The target is a DUF3024 domain-containing protein from Pseudonocardiaceae.

Target sequence: MSPVPEFALRQVERWCAQKVPERMRDEIRVECKRRGRSLTIVERRAPSPLLGSDWTEQKVAQLRLGEDDVWSVMWADRNGRWRSYPEAPRAAQPVPLLEEIDSNPHGVFWG

Starting antibody Fv, with heavy chain (HC) and light chain (LC) each numbered sequentially: VH: QVQLQESGPGLVAPSQSLSITCTVSGFSLTSYDVNWVRQPPGKGLEWLGMIKKDGNTAYNSALKSRLSISKDNSKSQVFLKMNSLHTDDTARYYCARFSPLDPNYWGQGTTVTVSS VL: DIVLTQSPASLSASVGETVTITCRASGNVNRFMAWYQQKQGKSPQLLVYYFNKLADGVPSRFSGSGSGTQYSLKINSLQPDDFGSYYCQHFYDDPLTFGGGTKLEIK

The predicted pose of the binder on its target:
């Protein structure tokens, strides 16, 4: 299978970078992790007395490029398992799915 | 223990200036920003401005021409000055330590009445 | 400046009911949102910070949610002590504006 298209990866990376103002990057980050044909979006918080000695990592969403080259979005349940999100139609590009994550209408993204 | 306490004049005449002091304890002014908020009687909360840990300030754009915020780090004091007072400036004035990612802390507030 | 529009402006509910107060931002505040309860004559008390984190001592029947421009405070199983005013505030960019408030009255 072909890897994730470079354009799509850049779209998701840019979207992630826009979630946090520059002044806050030492305290919180939103990052994209690629594994094969999946792009995993995570939120990380810096060490603090409340959060412990290491950066934390919270699953936000996962974008999956199917064998037909169409994207779908997954959410993480309480056990950290990826679950399908049929409320968002599959899409040829990441942007419609990123908009769904951003609006979070069913409260399943962002922890 | 983080605490903030406001001290102000109580009653001030129109056209005069208001000065309020916020005394803080339990944290350093070189490590945290301090904000000012007011609430007119029976009305909502209005952000006035802030002084950042590095000494830079930001102000409510509608009030900016009349506001000045400064601090003395060694005395743990933050100062709010407002010029050209109107009766509409009657309010309870608060100082607060806001944090976008962590809990915040408020003083008990001080009431300022602007009346002849 | 980001404007926060709270709705409803006032609300009456019975003990035991569940209520939801909403806060719509005129621009994306990216979950940098807090909620306060204010009793008559008192300072605002923090309920929720960073959109869905409960402040210490706040009962779990309170919850915050939202993302982007739409945020909500939910109070399950309303208690007599919950009446008062509620405010949202964002911390995304200066000025750190407040919503107009919601007055919650218990029937």
């Amino acid at each position: 299978m072909s890897p994730v298209p470079e354009f799509a990866l850049r779209q998701v990376e840019r979207w992630c970078a826009q979630k946090v103002p520059e002044r806050m990057r030492d305290e919180i980050r939103v990052e994209c992790k690629r594994r094969g044909r999946s792009l995993t979006i995570v939120e990380r918080r810096a060490p603090s007395p409340l959060l412990g000695s290491d950066w934390t990592e919270q699953k936000v969403a996962q974008l999956r490029l199917g064998e037909d080259d169409v994207w779908s979005v997954m959410w993480a349940d309480r056990n950290g398992r990826w679950r399908s999100y049929p409320e968002a139609p599959r899409a040829a590009q990441p942007v419609p799915l990123l908009e769904e994550i951003d609006s979070n209408p069913h409260g399943v993204f962002w922890g | 223990q983080v605490q903030l306490q406001e001290s102000g004049p109580g009653l001030v005449a129109p056209s005069q200036s208001l000065s309020i002091t916020c005394t803080v304890s339990g944290f350093s002014l070189t490590s945290y920003d301090v904000n000012w908020v007011r609430q007119p009687p029976g009305k909502g909360l209005e952000w006035l401005g802030m002084i950042k840990k590095d000494g830079n300030t930001a102000y409510n754009s509608a009030l900016k021409s009349r506001l000045s915020i400064s601090k003395d780090n060694s005395k743990s004091q933050v100062f709010l000055k407002m010029n050209s007072l109107h009766t509409d400036d009657t309010a309870r004035y608060y100082c607060a330590r806001f944090s976008p990612l962590d809990p915040n802390y408020w003083g008990q507030g001080t009431t300022v009445t602007v009346s002849s | 400046d980001i404007v926060l529009t709270q709705s409803p402006a006032s609300l009456s509910a019975s003990v035991g009911e569940t209520v939801t107060i909403t806060c719509r931002a005129s621009g994306n505040v990216n979950r940098f949102m807090a909620w306060y309860q204010q009793k008559q004559g008192k300072s605002p008390q923090l309920l929720v910070y960073y959109f869905n984190k409960l402040a210490d001592g706040v009962p779990s029947r309170f919850s915050g949610s939202g993302s982007g421009t739409q945020y909500s405070l939910k109070i399950n199983s309303l208690q007599p002590d919950d009446f008062g005013s509620y405010y949202c505030q964002h911390f995304y960019d200066d000025p750190l504006t407040f919503g107009g408030g919601t007055k919650l009255e218990i029937k």

The structures and binding changes described here are all computed predictions rather than measurements.

In the first round, HC D102->T is predicted to strengthen binding, and the variant becomes the current lead. This CDR-H3 aspartate sits close to target E27, another negative charge. Threonine makes no steady target contact, so the benefit probably comes from relieving repulsion.

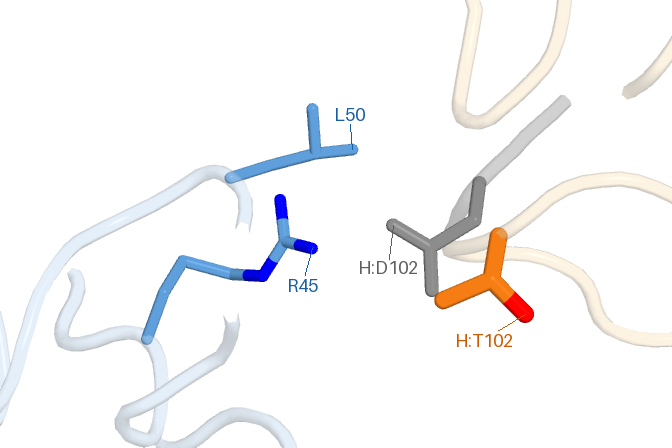
HC D102->T near target R45 and L50, with the old side chain in gray, the new one in orange and target residues in blue. These views use one predicted model apiece and draw its polar contacts as dashes; the text goes by what most predictions agree on, which may be fewer bonds.

HC L101->W/LC R31->Y scores far below the current lead and is discarded. HC L101, in CDR-H3, lies against target M24, E27, I28 and R45, while LC R31, in CDR-L1, rests on target W110. The variant cannot be docked with confidence. Tryptophan may be too bulky for the leucine's site, but either substitution could be responsible.

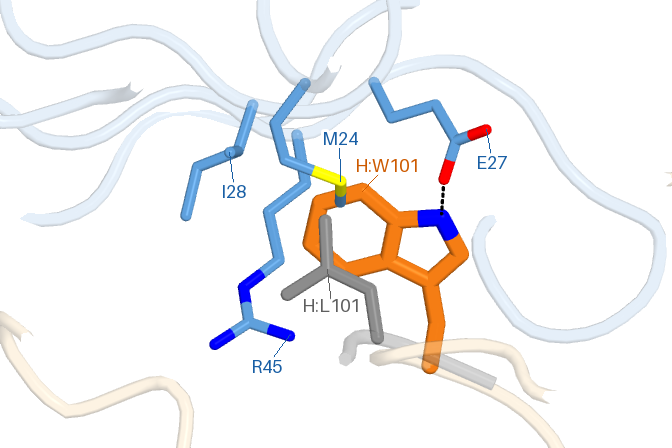
HC L101->W with target M24, E27, I28 and R45.

The next round, LC F32->S/LC Y92->H, is expected to hurt binding badly and is rejected. LC F32, in CDR-L1, covers target V20, P21 and M24, whereas serine reaches only P21. In CDR-L3, LC Y92 rests on target P21 and hydrogen-bonds with Q18 and R23, but histidine merely grazes P21. The antibody shifts, and LC Y50 loses its hydrogen bond to target E43. Smaller, more polar side chains seem a poor match for this hydrophobic patch.

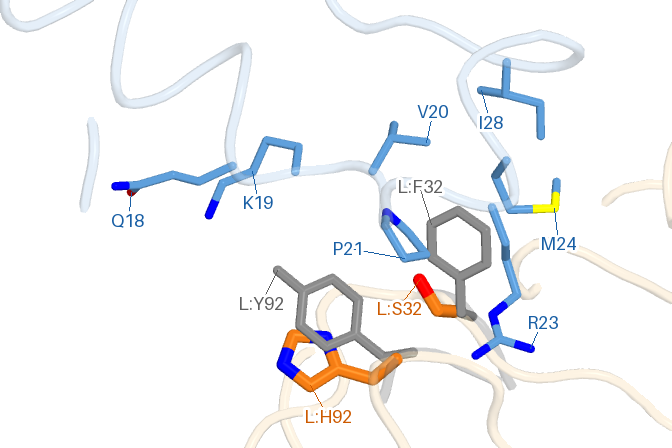
LC F32->S/LC Y92->H around target Q18, K19, V20, P21, R23, M24 and I28.

LC N28->Q is computed to be unfavorable, leaving the current lead in place. This CDR-L1 asparagine only brushes target K19 and D102, and the longer glutamine holds no steady contact. Such a small difference in contacts does not readily explain the result.

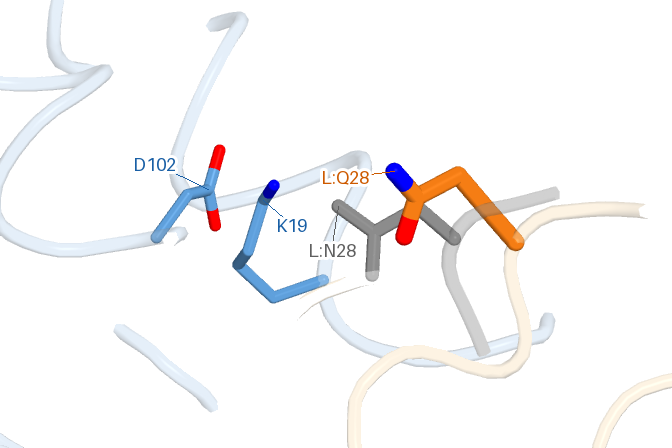
LC N28->Q beside target K19 and D102.

HC L101->F/LC F32->Y is predicted to weaken binding sharply and is not kept. At HC 101, phenylalanine touches the same target residues as leucine but loses a backbone hydrogen bond to target R45. At LC 32, tyrosine keeps target P21 and reaches I28 but gives up V20 and M24. A new salt bridge from LC D94 to target R23 does not compensate. The added hydroxyl may suit the nonpolar patch poorly, although this round cannot separate the two substitutions.

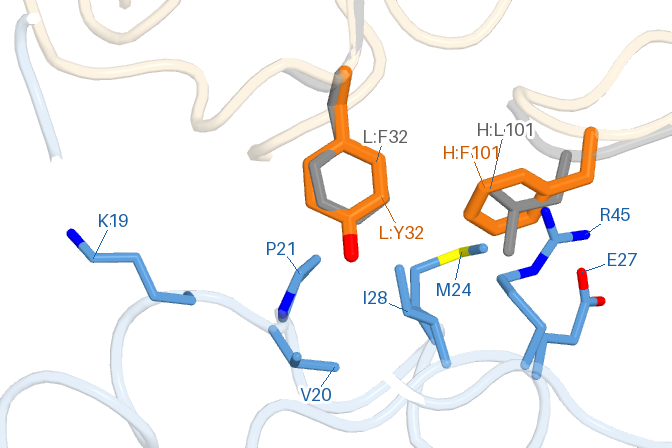
HC L101->F/LC F32->Y with target K19, V20, P21, M24, E27, I28 and R45.

With LC N30->A, the design scores far below the current lead, which stands. The CDR-L1 asparagine both lies against target K19 and hydrogen-bonds to it, and alanine preserves only the packing. Hydrogen bonds from LC G68 to target D102 and from LC Y92 to target Q18 also disappear, though LC R31 gains a salt bridge with target E43. The small amide probably helps seat the surrounding light chain as well as making its own bond.

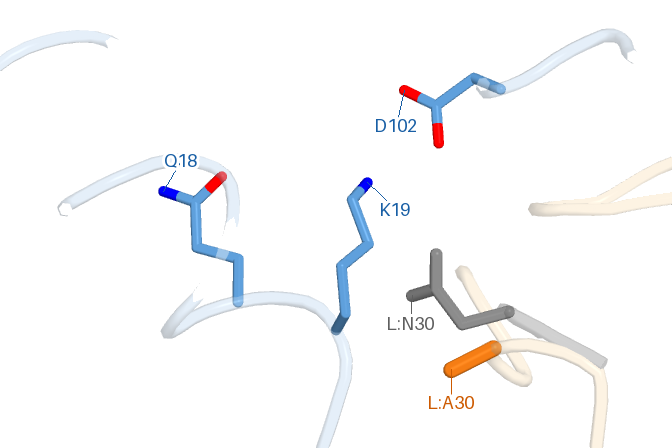
LC N30->A near target Q18, K19 and D102.

HC L101->Y/LC N52->S is expected to hurt binding and is set aside. Tyrosine loses the leucine's contact with target I28 and its backbone hydrogen bond to target R45. In CDR-L2, the shorter serine makes no lasting contact where asparagine bonds to the backbone of target G111. LC K53 also comes near target R45, a like charge. Any of these changes might outweigh the new salt bridge between HC K53 and target D26.

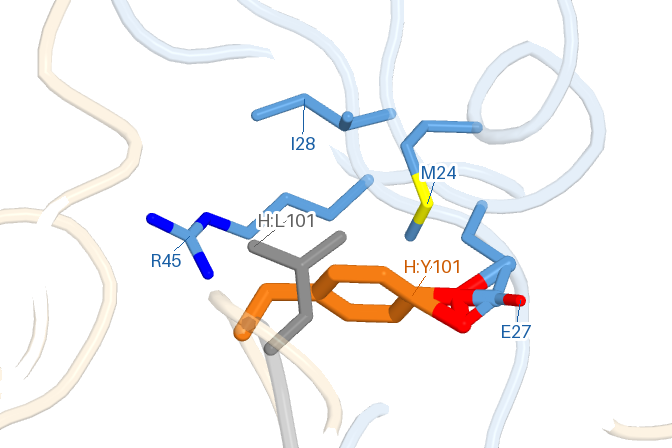
HC L101->Y with target M24, E27, I28 and R45.

HC S99->R/LC K53->N/LC Y92->F is computed to be favorable, and all three substitutions enter the current lead. In CDR-H3, serine only skims target E27, whereas arginine forms salt bridges with D26 and E27 and hydrogen-bonds to the backbone of R23. LC N53, in CDR-L2, lightly touches target R45, replacing a lysine that had no steady contact. LC F92 gives up the tyrosine's bond to target Q18 but spreads across K19, V20 and P21.

Nearby, HC L101 leaves target M24 and moves its backbone bond from R45 to E27, while HC K53 pairs with target D26. Matching positive charge to the acidic loop is an appealing explanation, but no single substitution can be credited.

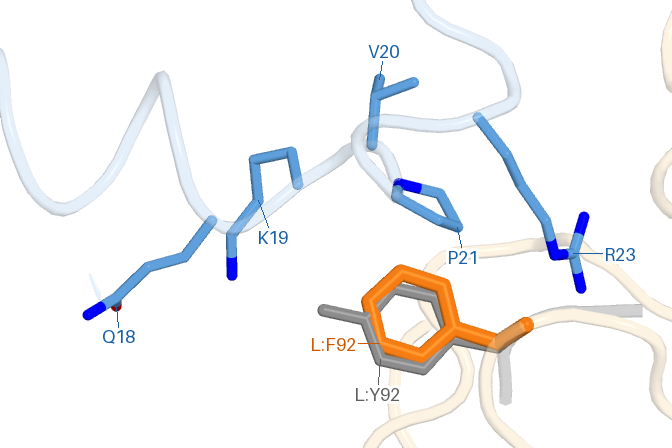
LC Y92->F with target Q18, K19, V20, P21 and R23.

LC N53->H is predicted to weaken binding, so asparagine stays. Both side chains make only glancing contact with target R45. The losses appear in CDR-H3, where HC R99 no longer pairs with target D26, and HC P100 and HC L101 lose contacts with target E27. The effect seems indirect, and the local contacts do not reveal its cause.

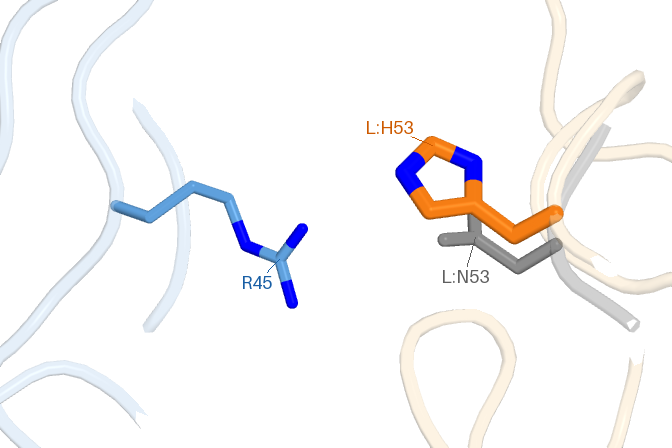
LC N53->H beside target R45.

The following round, HC K53->F, scores far below the current lead and is dropped. This CDR-H2 lysine forms a salt bridge with target D26, while phenylalanine finds no stable partner. The same CDR-H3 contacts with target D26 and E27 are lost as in the previous round. Putting a nonpolar ring in place of a positive charge may unsettle the way the heavy chain meets the acidic loop.

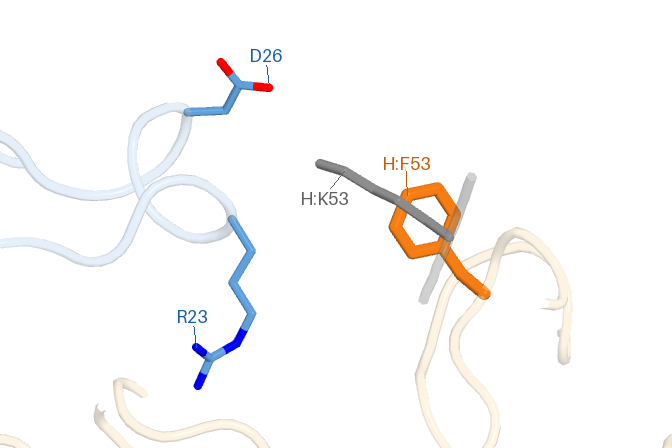
HC K53->F near target R23 and D26.

HC L101->F on its own leaves predicted binding about the same, and the current lead keeps leucine. Phenylalanine retains the backbone hydrogen bond to target E27 and the packing on I28 and R45. It no longer lies against E27, however, and LC Y50 loses contact with target R45. This tolerance points toward LC F32->Y as the problem in the earlier pairing, though the background has since changed.

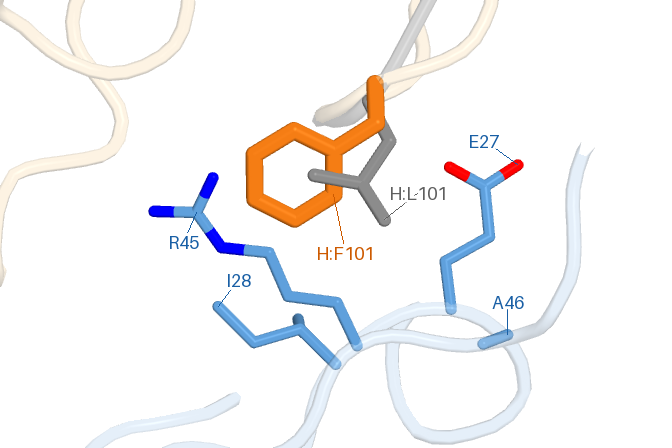
HC L101->F with target E27, I28, R45 and A46.

HC P100->A/LC F91->I is expected to help binding, and the pair is carried into the current lead. The CDR-H3 proline rests on target M24, E27 and I28. Alanine gives up that packing but, unlike proline, has a backbone NH, and its backbone now hydrogen-bonds to target E27. HC T102 also bonds to E27, through both backbone and side chain. In CDR-L3, isoleucine keeps the phenylalanine's contact with target M24 and backbone bond to R23.

The closer engagement of target E27 plausibly explains the gain, although neither substitution is tested alone. The salt bridge from HC K53 to target D26 disappears here, so its loss may not fully explain the earlier HC K53->F result.

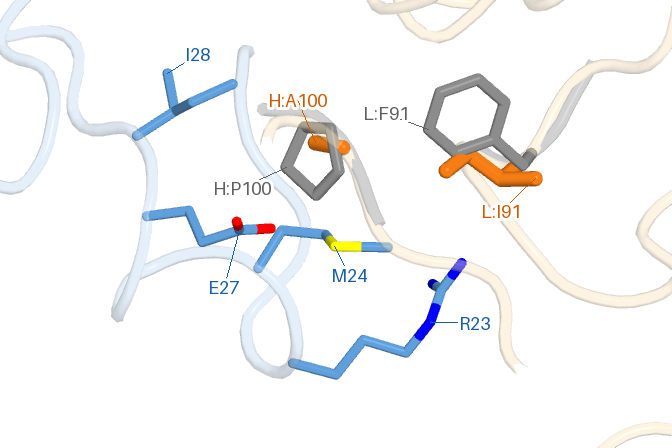
HC P100->A/LC F91->I with target R23, M24, E27 and I28.

LC N30->F/LC Y50->G is computed to be strongly unfavorable and is not adopted. Phenylalanine touches target K19 and W110 but cannot make the asparagine's hydrogen bond to K19. In CDR-L2, glycine forfeits the tyrosine's packing on target I28, E43 and R45 and its bond to E43. The antibody is repositioned, breaking bonds from HC R99 to target R23 and from HC T102 to target E27. Removing the broad tyrosine support probably contributes, though the pair cannot be disentangled.

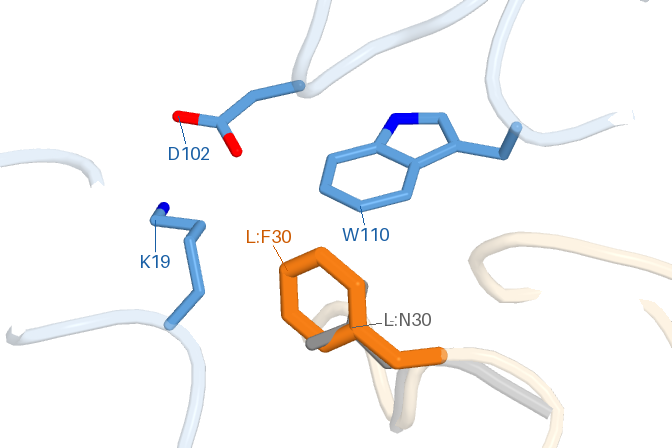
LC N30->F with target K19, D102 and W110, showing the old binder laid onto the new pose.

LC N30->Q/LC R31->H/LC N53->H scores below the current lead, which is retained. Glutamine preserves the hydrogen bond and packing with target K19, LC H31 still rests on target W110, and LC H53 gains a hydrogen bond to target R45. Only the contact between LC F92 and target V20 is lost, so the contacts explain little. LC N53->H was already unfavorable alone and may account for part of the decline.

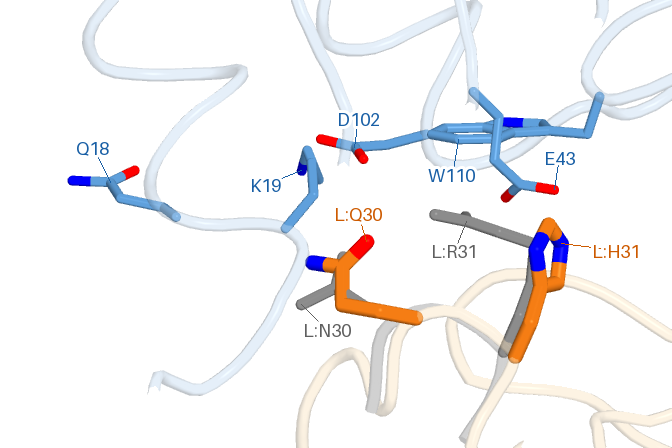
LC N30->Q/LC R31->H with target Q18, K19, E43, D102 and W110.

HC F98->W/LC N30->Y is predicted to weaken binding and is left out. The CDR-H3 phenylalanine grazes target M24, and tryptophan makes no consistent contact. Tyrosine lies against target K19 without hydrogen-bonding to it. LC N28 and LC S67 lose their bonds to target D102, and LC F92 leaves target V20. The pattern recalls LC N30->A and suggests that asparagine helps position this edge of the interface, although HC W98 may share responsibility.

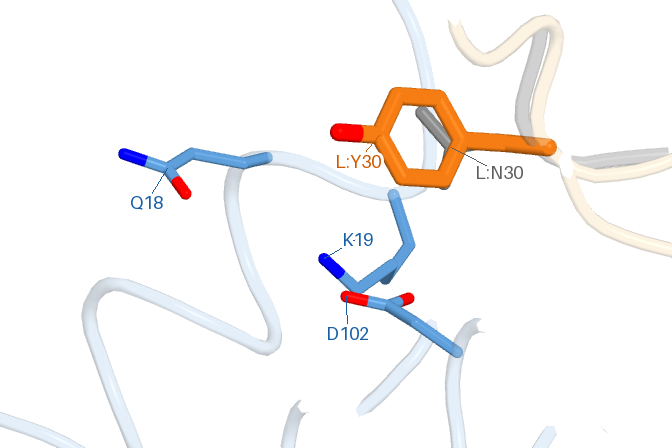
LC N30->Y near target Q18, K19 and D102.

LC F32->V/LC Y50->D/LC D93->G is expected to hurt binding severely, and the current lead is unchanged. Valine reaches only target M24, where phenylalanine spans V20, P21, M24 and I28. Aspartate trades the tyrosine's packing and its bond to target E43 for a salt bridge with R45. In CDR-L3, glycine makes a backbone bond to target R23, which the original aspartate scarcely touches. The pose moves, and HC R99 and HC T102 again lose hydrogen bonds. The new polar contacts apparently cannot replace the two aromatic rings.

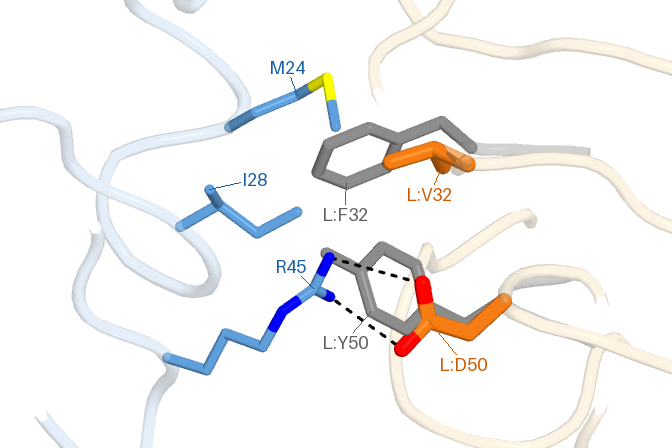
LC F32->V/LC Y50->D with target M24, I28 and R45, showing the old binder laid onto the new pose.

The best design overall carries HC S99->R/HC P100->A/HC D102->T and LC K53->N/LC F91->I/LC Y92->F. It scores far above the starting antibody, and its interface is predicted with confidence.

Final sequence: VH: QVQLQESGPGLVAPSQSLSITCTVSGFSLTSYDVNWVRQPPGKGLEWLGMIKKDGNTAYNSALKSRLSISKDNSKSQVFLKMNSLHTDDTARYYCARFRALTPNYWGQGTTVTVSS VL: DIVLTQSPASLSASVGETVTITCRASGNVNRFMAWYQQKQGKSPQLLVYYFNNLADGVPSRFSGSGSGTQYSLKINSLQPDDFGSYYCQHIFDDPLTFGGGTKLEIK

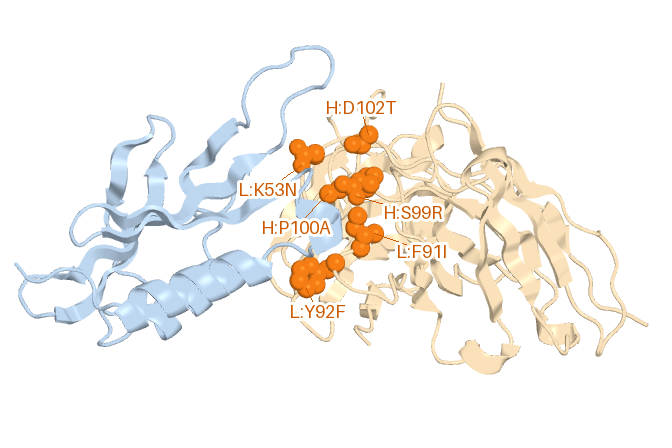
The whole final complex, with the target in pale blue, the binder in pale orange and side chains that differ from the start as orange spheres.

The predictions favor a binder that meets the acidic loop at target D26 and E27 with positive charge and hydrogen-bond donors. CDR-H3 supplies these through arginine at HC 99, an available backbone NH at HC 100 and neutral threonine at HC 102, with lysine retained nearby at HC 53. Against target I28 and R45, HC 101 suits leucine and tolerates phenylalanine.

The hydrophobic surface of target V20, P21, M24 and I28 is best covered by nonpolar side chains, here phenylalanines at LC 32 and LC 92 and isoleucine at LC 91. Tyrosine at LC 50 combines packing with a hydrogen bond to target E43. Asparagine is preferred at LC 30, facing target K19, and at LC 28, where it joins framework residues LC S67 and LC G68 in bonding to target D102. LC R31 rests on target W110.

The changes to avoid are negative charge at HC 102, phenylalanine at HC 53, histidine at LC 53 and replacement of the CDR-L1 asparagines. Shrinking the rings at LC 32 or LC 50 also looks costly, though this evidence comes only from combined substitutions. A new salt bridge or hydrogen bond is not in itself expected to help if the surrounding contacts are lost in making it.